# Reading a nanobody interface on CutA, one mutant at a time

The surface covered here is strongly acidic. One helix presents two acids, a loop beside it presents more, and a neighbouring pair of strands adds exposed aromatic rings between further glutamates. It belongs to CutA, the divalent-cation tolerance protein, from Actinomycetes. The binder is a nanobody, which reaches its target mainly through three loops, CDR1 to CDR3.

Every structure and every effect on binding below is computed by a prediction model; nothing has been measured in a laboratory.

Target, CutA: MPGQRRAASTEPQYLQVQTTTDSRAEAMDLAHAAVAARLAACAQVAGPIASTYWWEDGIERAEEWLIMLKLPADRYNDLAEFLTERHSYDEPEIIATPIVAGAPSYLSWMEDETRPE

Starting binder, nanobody: QVQLQESGGGLVQPGGSLTLSCAASGYVFNFKIMGWFRQAPGKENEGVAAIIRNGYRTTYADSVKGRFTISRDNAKDTVYLRMNSLKPEDTAIYYCASIRKRFSPSPAEIYWGQGTQVTVSS

This is the structural model for those sequences.
């Protein structure tokens, strides 16, 4: 009998998606809107953070707020489109990291809260 | 380049009302943020109101909340500022602006109109 577990997919089942904005009020509004639309089970706002980046031959710094959203992977495309439409940036940071483990009841709750209505 | 044309400024008595409009023309791929700024004599520019595409989010300076209303007609590429209960402190040149933030993070790029004078005086 093979000793390996059956892999379901190369894609993770659950994601933490993050995005950033330069306005705490915008971060709070995006977090609320995403949860209200059932596109994330929860959204956490942290900040301020210091963002350091290259721009026009120099290194710039900005103060931003980070939004962390938890969702099933199959909701990502809808969430990303939703955030892009509402975001003040043209091309916002919208990136996902896999949730490789979690309590079964927590992961089940994430699925339950992100069902389209 | 975005071209922004303000109109509707003028002289008004305290307590009066004005509506400013700003028509956007030329090419701009994305008018996500439109807004109004003002500059009173001897003061720095102050953001007055802003609206994001589709109107889902509006912001106001504390000094104008409840008196001013920003709105947008996307079919006409026009933004409006309805100003009620005007005070002498509202006297300023009002500038329409389009604000672009390309990437997260990036500096804001602001495209200005020519301005329209609002004078509140008895």
């Amino acid at each position: 009998m093979p000793g390996q577990r059956r892999a379901a997919s190369t894609e993770p089942q659950y994601l933490q998606v993050q995005t950033t904005t330069d306005s705490r009020a915008e971060a709070m509004d995006l977090a609320h809107a995403a949860v209200a639309a059932r596109l994330a089970a929860c959204a956490q706002v942290a900040g301020p953070i210091a963002s350091t980046y290259w721009w026009e031959d120099g290194i710039e710094r900005a103060e931003e707020w980070l939004i962390m959203l938890k969702l099933p992977a199959d909701r990502y495309n809808d969430l990303a489109e939703f955030l892009t439409e509402r975001h003040s940036y043209d091309e916002p940071e919208i990136i996902a990291t896999p949730i490789v483990a979690g309590a079964p009841s927590y992961l089940s709750w994430m699925e339950d809260e992100t069902r389209p209505e | 380049q975005v071209q922004l044309q303000e109109s509707g400024g003028g002289l008004v008595q305290p307590g009066g009302s004005l509506t400013l409009s700003c028509a956007a023309s030329g090419y701009v791929f994305n008018f996500k943020i439109m807004g109004w700024f003002r500059q009173a004599p001897g003061k720095e520019n102050e953001g007055v109101a802003a609206i994001i595409r589709n109107g889902y989010r509006t912001t106001y300076a504390d000094s104008v909340k409840g008196r001013f209303t920003i709105s947008r007609d996307n079919a006409k590429d026009t933004v409006y500022l309805r100003m009620n209960s005007l005070k002498p402190e509202d006297t300023a040149i009002y500038y329409c602006a389009s604000i672009r933030k390309r990437f997260s993070p990036s500096p804001a790029e602001i495209y200005w109109g020519q301005g329209t004078q609002v004078t509140v005086s008895s």

Numbering simply counts along each chain, not by an antibody scheme. In the starting model, the binder's CDR1 residue K32 hydrogen-bonds to the backbone of target T84, H87 and Y89. In CDR2, Y56 rests on target R86, and R57 pairs with D29. CDR3 does most of the work: R100 pairs with D90, K101 with D22, and the stretch from R102 to P107 runs along Y53, W55 and E91.

Each mutant is built on the best design so far. All carry several edits, so credit is rarely clean.

## 1. S104Q and S106F

A change is made to the binder: S104Q and S106F, both in CDR3. The predicted outcome for binding is a decline, so the start remains the best design so far. S104 hydrogen-bonds to T20 and E64 of the target; Q104 has only faint contact with E64 and its neighbours. F106 touches Y53 as well as W55. Polar links are traded for aromatic contact, and the model doesn't settle which edit costs more.

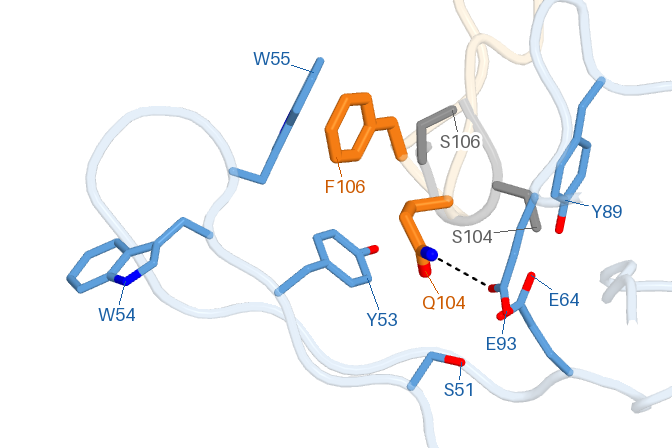
Close-up of S104Q and S106F near target Y53, W55, E64 and Y89, with the old side chains gray, the new ones orange and the target's residues blue. The close-ups each come from a single predicted structure, whose polar contacts are dashed; the text counts only contacts that most of the models share.

## 2. R100A and S104E

Mutant: R100A, S104E; classification: predicted to be strongly affinity-reducing. The edits are dropped. R100 forms a salt bridge with target D90, while S104 sits near E64 and E93. The model places neither new side chain reliably, so contacts can't explain the result. A likely reason is charge: alanine removes a positive partner, and glutamate adds a negative group among acids.

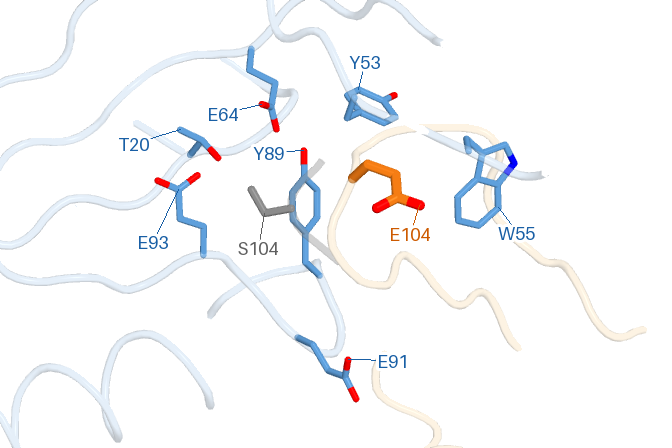
Close-up of S104E near target T20, E64, Y89 and E93.

## 3. R57Y, F103N and S104N

The complex between CutA and the R57Y, F103N, S104N variant is predicted to bind more tightly than the best design so far. All three edits are carried forward. Y57 keeps its contact with target E26 and D29 but loses the salt bridge. N103 touches Y89 and E91 only lightly, where F103 had lain on W55 and E91. N104 gives up serine's hydrogen bonds and rests on Y53. Elsewhere, R102 gains a salt bridge with E91, and this pairing of opposite charges may contribute.

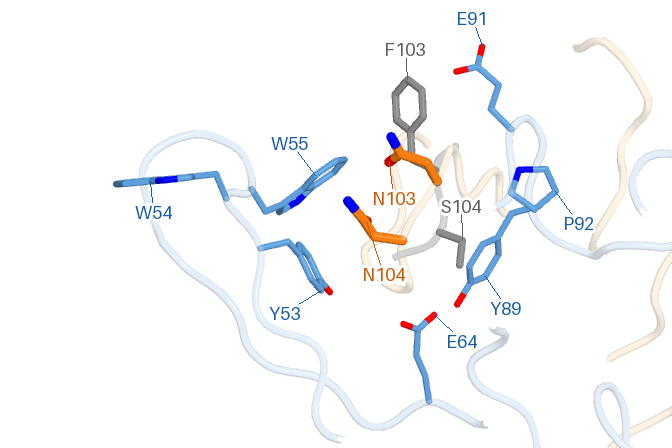
Close-up of F103N and S104N near target Y53, W55, E64, Y89 and E91.

## 4. K32S, I52H and Y57N

It is the K32S, I52H, Y57N variant whose binding to CutA is assessed here, and that binding is predicted to be weaker than that of the best design so far, which is kept. S32 loses lysine's hydrogen bonds to the target backbone but still touches S88. H52 gains a hydrogen bond to E26. N57 shifts to A25, leaving E26 and D29; asparagine is smaller than tyrosine, which may be part of the cost.

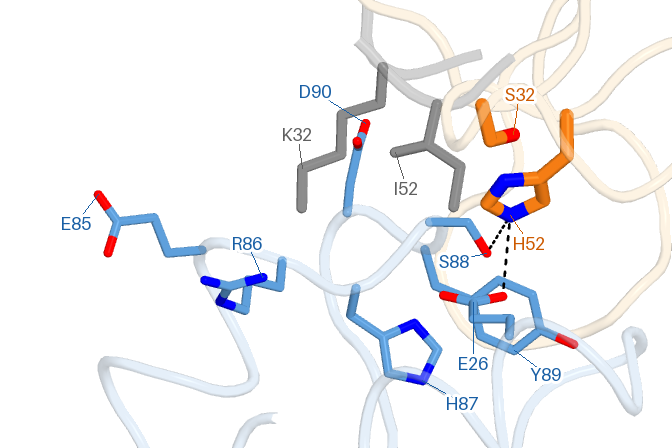
Close-up of K32S and I52H near target E26, R86, H87, S88 and Y89.

## 5. Y57R and N104H

Y57R and N104H leave the nanobody a stronger binder, by prediction, and both are carried forward. The first restores the starting arginine. R57 touches the same target residues as Y57, E26 and D29, and H104 rests on Y53 just as N104 did. K32 also gains contact with Y89. The contacts barely change, so they explain little; a positive arginine beside two acids is a plausible help.

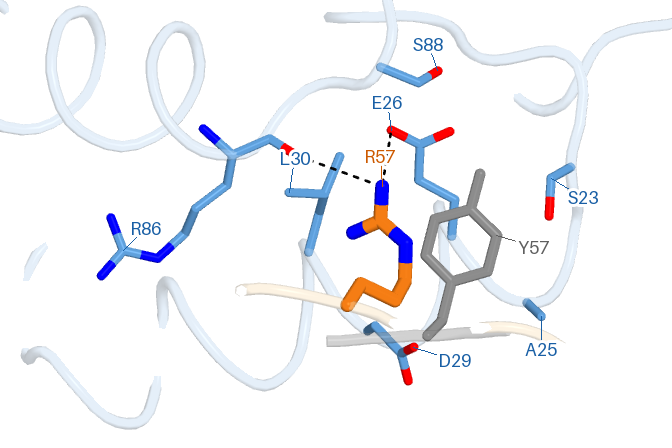
Close-up of Y57R near target A25, E26, D29 and R86.

## 6. K32E, H104Y and P105G

A change is made to the binder: K32E, H104Y and P105G. The predicted outcome for binding is a large decline, and none of the three is kept. E32 puts a negative charge close to target D90. Y104 gains a hydrogen bond to E93. P105 had lain against D22, Y53, A62 and E64; G105 keeps only a backbone hydrogen bond to Y89. Glycine has no side chain to fill that space, a probable part of the loss.

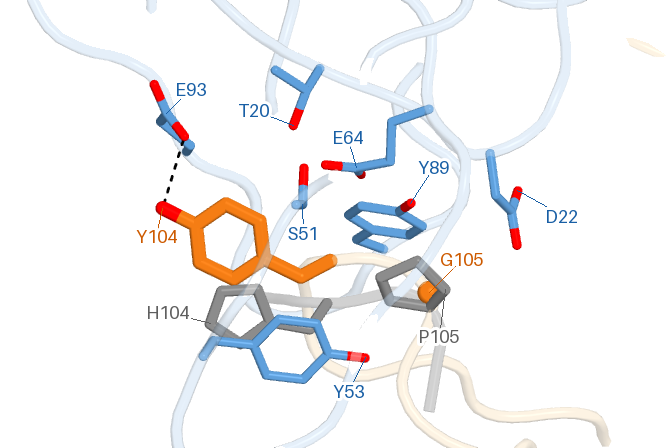
Close-up of H104Y and P105G near target D22, Y53, E64, Y89 and E93.

## 7. K101R and N103S

Mutant: K101R, N103S; classification: predicted to be strongly affinity-reducing. The best design so far stands. R101 keeps lysine's salt bridge with target D22 and adds a hydrogen bond to S88, while S103 gains one to the backbone of E91. Against this, K32 leaves Y89, R57 leaves D29, and S106 loses a hydrogen bond to Y53. These contacts don't account for so large a drop.

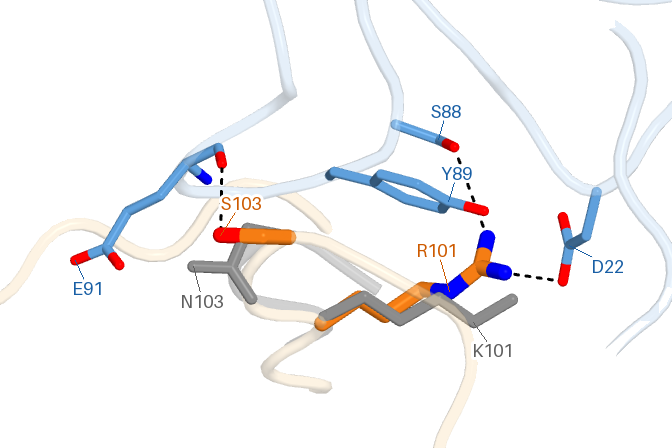
Close-up of K101R and N103S near target D22, S88, Y89 and E91.

## 8. K101Y and N103I

The complex between CutA and the K101Y, N103I variant is predicted to bind far less tightly than the best design so far, which carries on unchanged. Y101 still lies on target Y89 and keeps its backbone hydrogen bond with D90, but the salt bridge with D22 is gone. I103 settles on E91. The loss probably owes something to tyrosine having no charge to offer D22, though N103I may matter too.

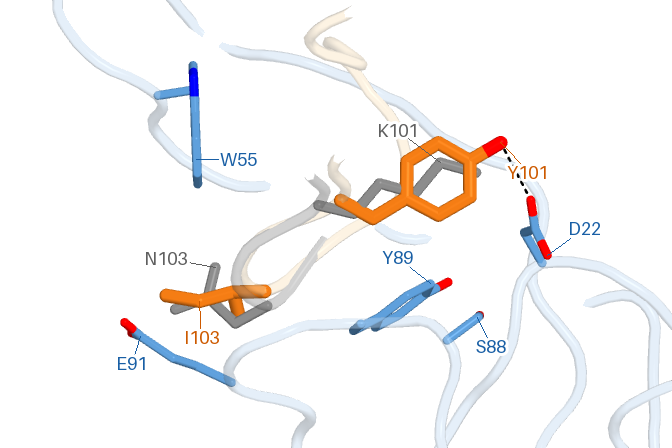
Close-up of K101Y and N103I near target D22, S88, Y89 and E91.

## 9. H104N and P107K

It is the H104N, P107K variant whose binding to CutA is assessed here, and that binding is predicted to be weaker than that of the best design so far. Neither edit is kept. N104 touches target Y53 and W55, and K107 grazes W55 much as P107 did. K32 loses S88, and R57 loses D29. Asparagine lacks histidine's aromatic ring beside Y53, which may count against it.

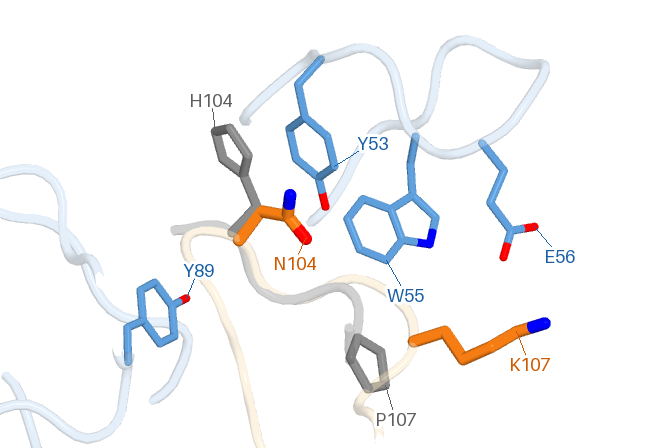
Close-up of H104N and P107K near target Y53, W55 and Y89.

## 10. R57K, R100H and P107L

R57K, R100H and P107L leave the nanobody a weaker binder, by prediction, and are set aside. K57 forms a salt bridge with target D29 but leaves E26. H100 hydrogen-bonds to D90 in place of arginine's salt bridge, and L107 has no lasting contact. Histidine is less reliably charged than arginine, a possible reason for weaker pairing with D90.

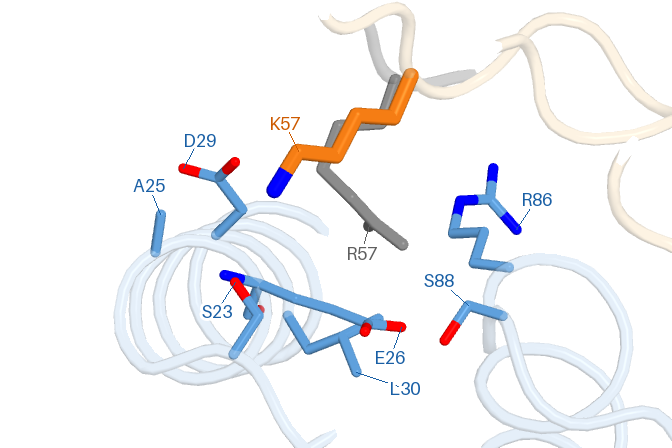
Close-up of R57K near target A25, E26, D29 and R86.

## 11. I33H and Y56A

A change is made to the binder: I33H and Y56A. The predicted outcome for binding is a large decline, so the best design so far remains. I33 sits on target S88, and Y56 lies across E85 and R86. The replacements can't be placed with confidence. Alanine removes a large aromatic ring, which probably matters, but I33H may share the blame.

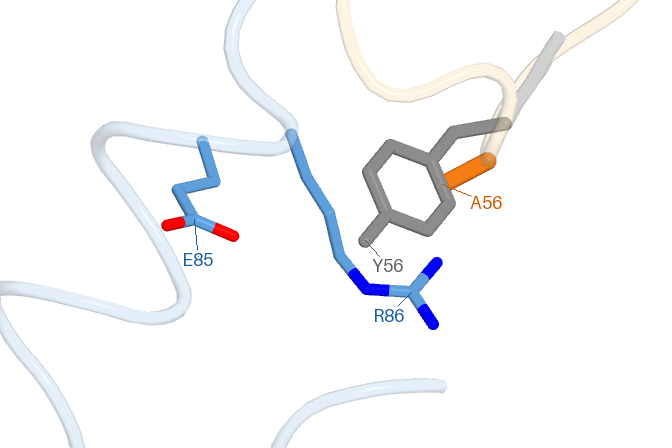
Close-up of Y56A near target E85 and R86.

## 12. K32E and Y56W

Mutant: K32E, Y56W; classification: predicted to be affinity-neutral. With no gain, neither edit is carried forward. E32 loses lysine's contacts with the target loop. W56 covers D29, L30 and R86, and R53 gains a hydrogen bond to the backbone of T84. Tryptophan is again large and aromatic, so it may offset what the lysine gave.

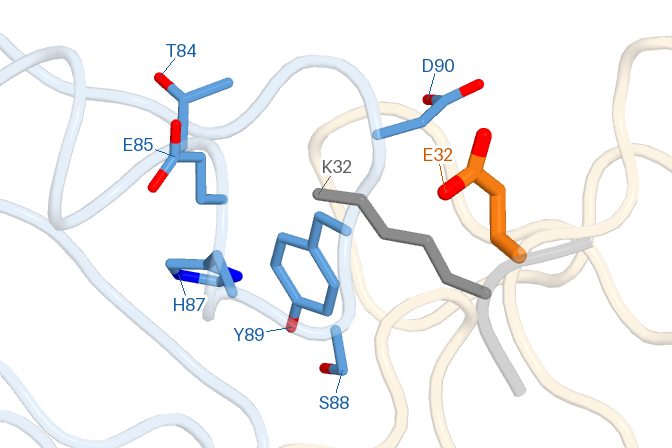
Close-up of K32E near target T84, H87, S88, Y89 and D90.

## 13. S106Y and P107A

The complex between CutA and the S106Y, P107A variant is predicted to bind less tightly than the best design so far, which is retained. S106 is small, and its side chain hydrogen-bonds to target Y53 and E60. Y106 covers more, reaching Y53, W55, E60 and A62, but those side-chain bonds disappear. A107 rests on W55. Losing the polar links may outweigh the added contact.

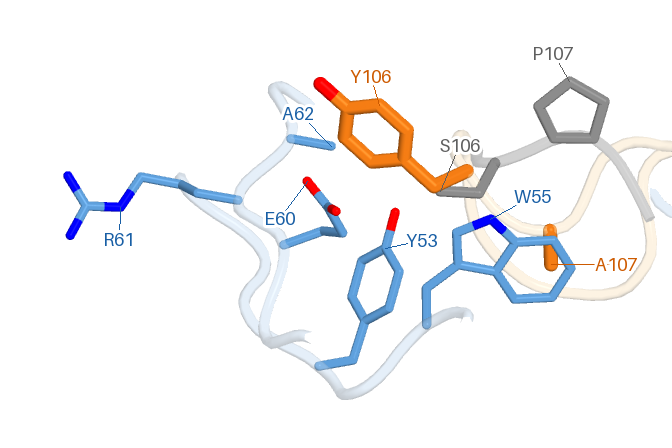
Close-up of S106Y and P107A near target Y53, W55, E60 and A62.

## 14. Y56R and R100G

It is the Y56R, R100G variant whose binding to CutA is assessed here, and that binding is predicted to be far weaker than that of the best design so far. Both edits are discarded. Y56 had lain on target E85 and R86, and R100 had paired with D90. Neither new residue has a trustworthy position. Glycine cannot supply the charge that D90 meets in arginine, a likely part of the cost.

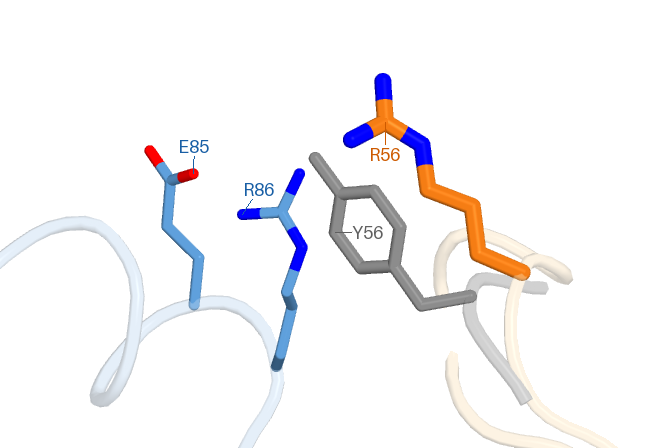
Close-up of Y56R near target E85 and R86, with the variant laid onto the earlier design's pose.

## 15. K32V, R57Y and R102G

K32V, R57Y and R102G leave the nanobody a much weaker binder, by prediction, and go no further. V32 touches target S88 and D90 without lysine's hydrogen bonds. Y57 keeps E26 and D29. G102 retains its backbone bonds with D90 and E91 but has no side chain to pair with E91, probably one source of the loss.

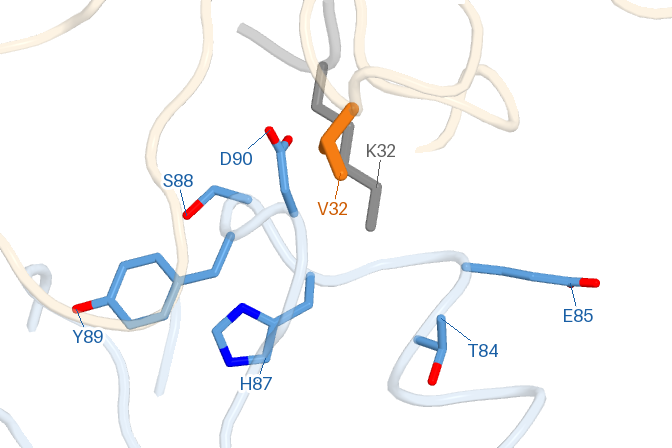
Close-up of K32V near target T84, H87, S88, Y89 and D90.

## 16. F31H, N103H and H104S

A change is made to the binder: F31H, N103H and H104S. The predicted outcome for binding is a decline, and the best design so far is unchanged. Position 31 has no steady contact before or after. H103 lies on target E91. S104 leaves Y53 for Y89 and hydrogen-bonds to the backbone of E93. Serine has no ring to set against Y53, which may hurt.

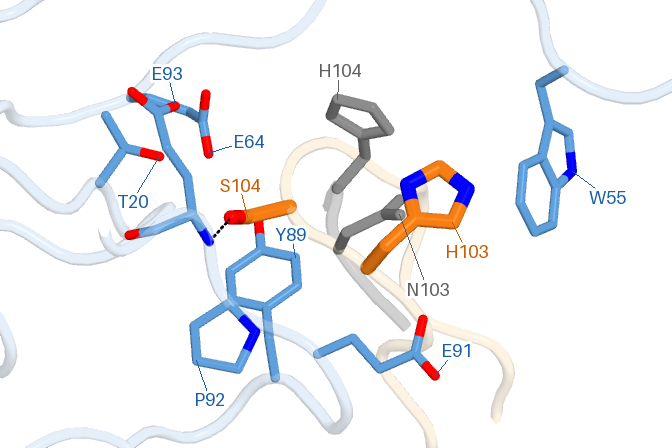
Close-up of N103H and H104S near target W55, E64, Y89, E91 and E93.

## 17. R102Y, H104G and P107A

Mutant: R102Y, H104G, P107A; classification: predicted to be strongly affinity-reducing. No edit is kept. Y102 lies on target W55 and E91 but cannot form arginine's salt bridge with E91, since tyrosine is neutral; that is a likely contributor. G104 only grazes Y53 and Y89, while A107 rests on W55.

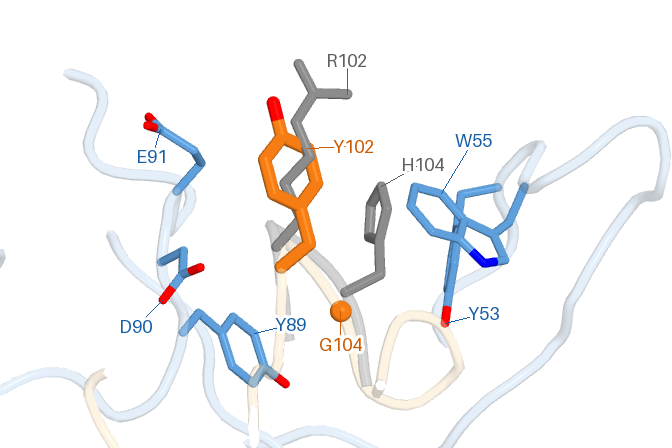
Close-up of R102Y and H104G near target Y53, W55, Y89 and E91.

## 18. K101H and R102Y

The complex between CutA and the K101H, R102Y variant is predicted to bind far less tightly than the best design so far, which therefore stands. H101 still touches target Y89 but loses the salt bridge with D22; Y102 loses the one with E91. H104 gains a hydrogen bond to E64, without rescuing the mutant. Giving up two charge pairs is the probable cost.

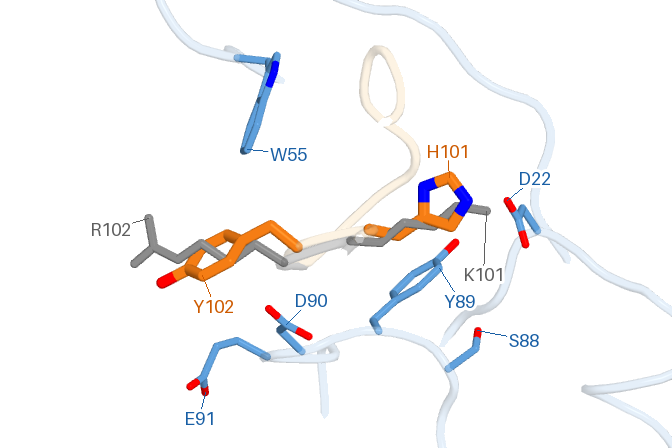
Close-up of K101H and R102Y near target D22, W55, Y89, D90 and E91.

## The final design

The overall best is the variant from mutant 5. It differs from the start at two positions, F103N and S104H, since R57 returned to arginine. It is predicted to bind far better than the start, through an interface modelled with moderate confidence.

Final binder: QVQLQESGGGLVQPGGSLTLSCAASGYVFNFKIMGWFRQAPGKENEGVAAIIRNGYRTTYADSVKGRFTISRDNAKDTVYLRMNSLKPEDTAIYYCASIRKRNHPSPAEIYWGQGTQVTVSS

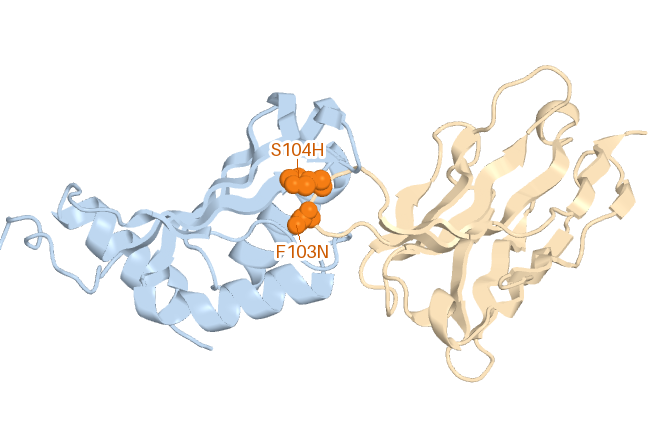
The whole final complex, with the target pale blue, the binder pale orange and the side chains that differ from the start shown as orange spheres.

## What this target wants from a binder

The predictions favor a CDR3 rich in positive charge. R100 faces D90, K101 faces D22 and R102 faces E91, and every mutant that alters one of them is predicted to be weaker. Other edits always came along, so the share of each is uncertain. Charge alone may not suffice at 101, where arginine kept the salt bridge but its mutant still fell.

Position 56 favors a large aromatic side chain over E85 and R86: tryptophan's mutant held level, while those with alanine and arginine fell far. Position 57 favors arginine beside E26 and D29, with tyrosine workable and asparagine or lysine less promising. At 104, histidine against Y53 has the best support, and at 103, asparagine does. Proline at 105 and a small serine at 106 look worth keeping, on thin evidence.

K32 is less clear. Its replacements mostly accompany losses, yet glutamate was tolerated alongside Y56W. What to avoid is plainer: stripping positive charge from CDR3, shrinking position 56, and assuming that one new hydrogen bond or a larger side chain will repay a lost contact.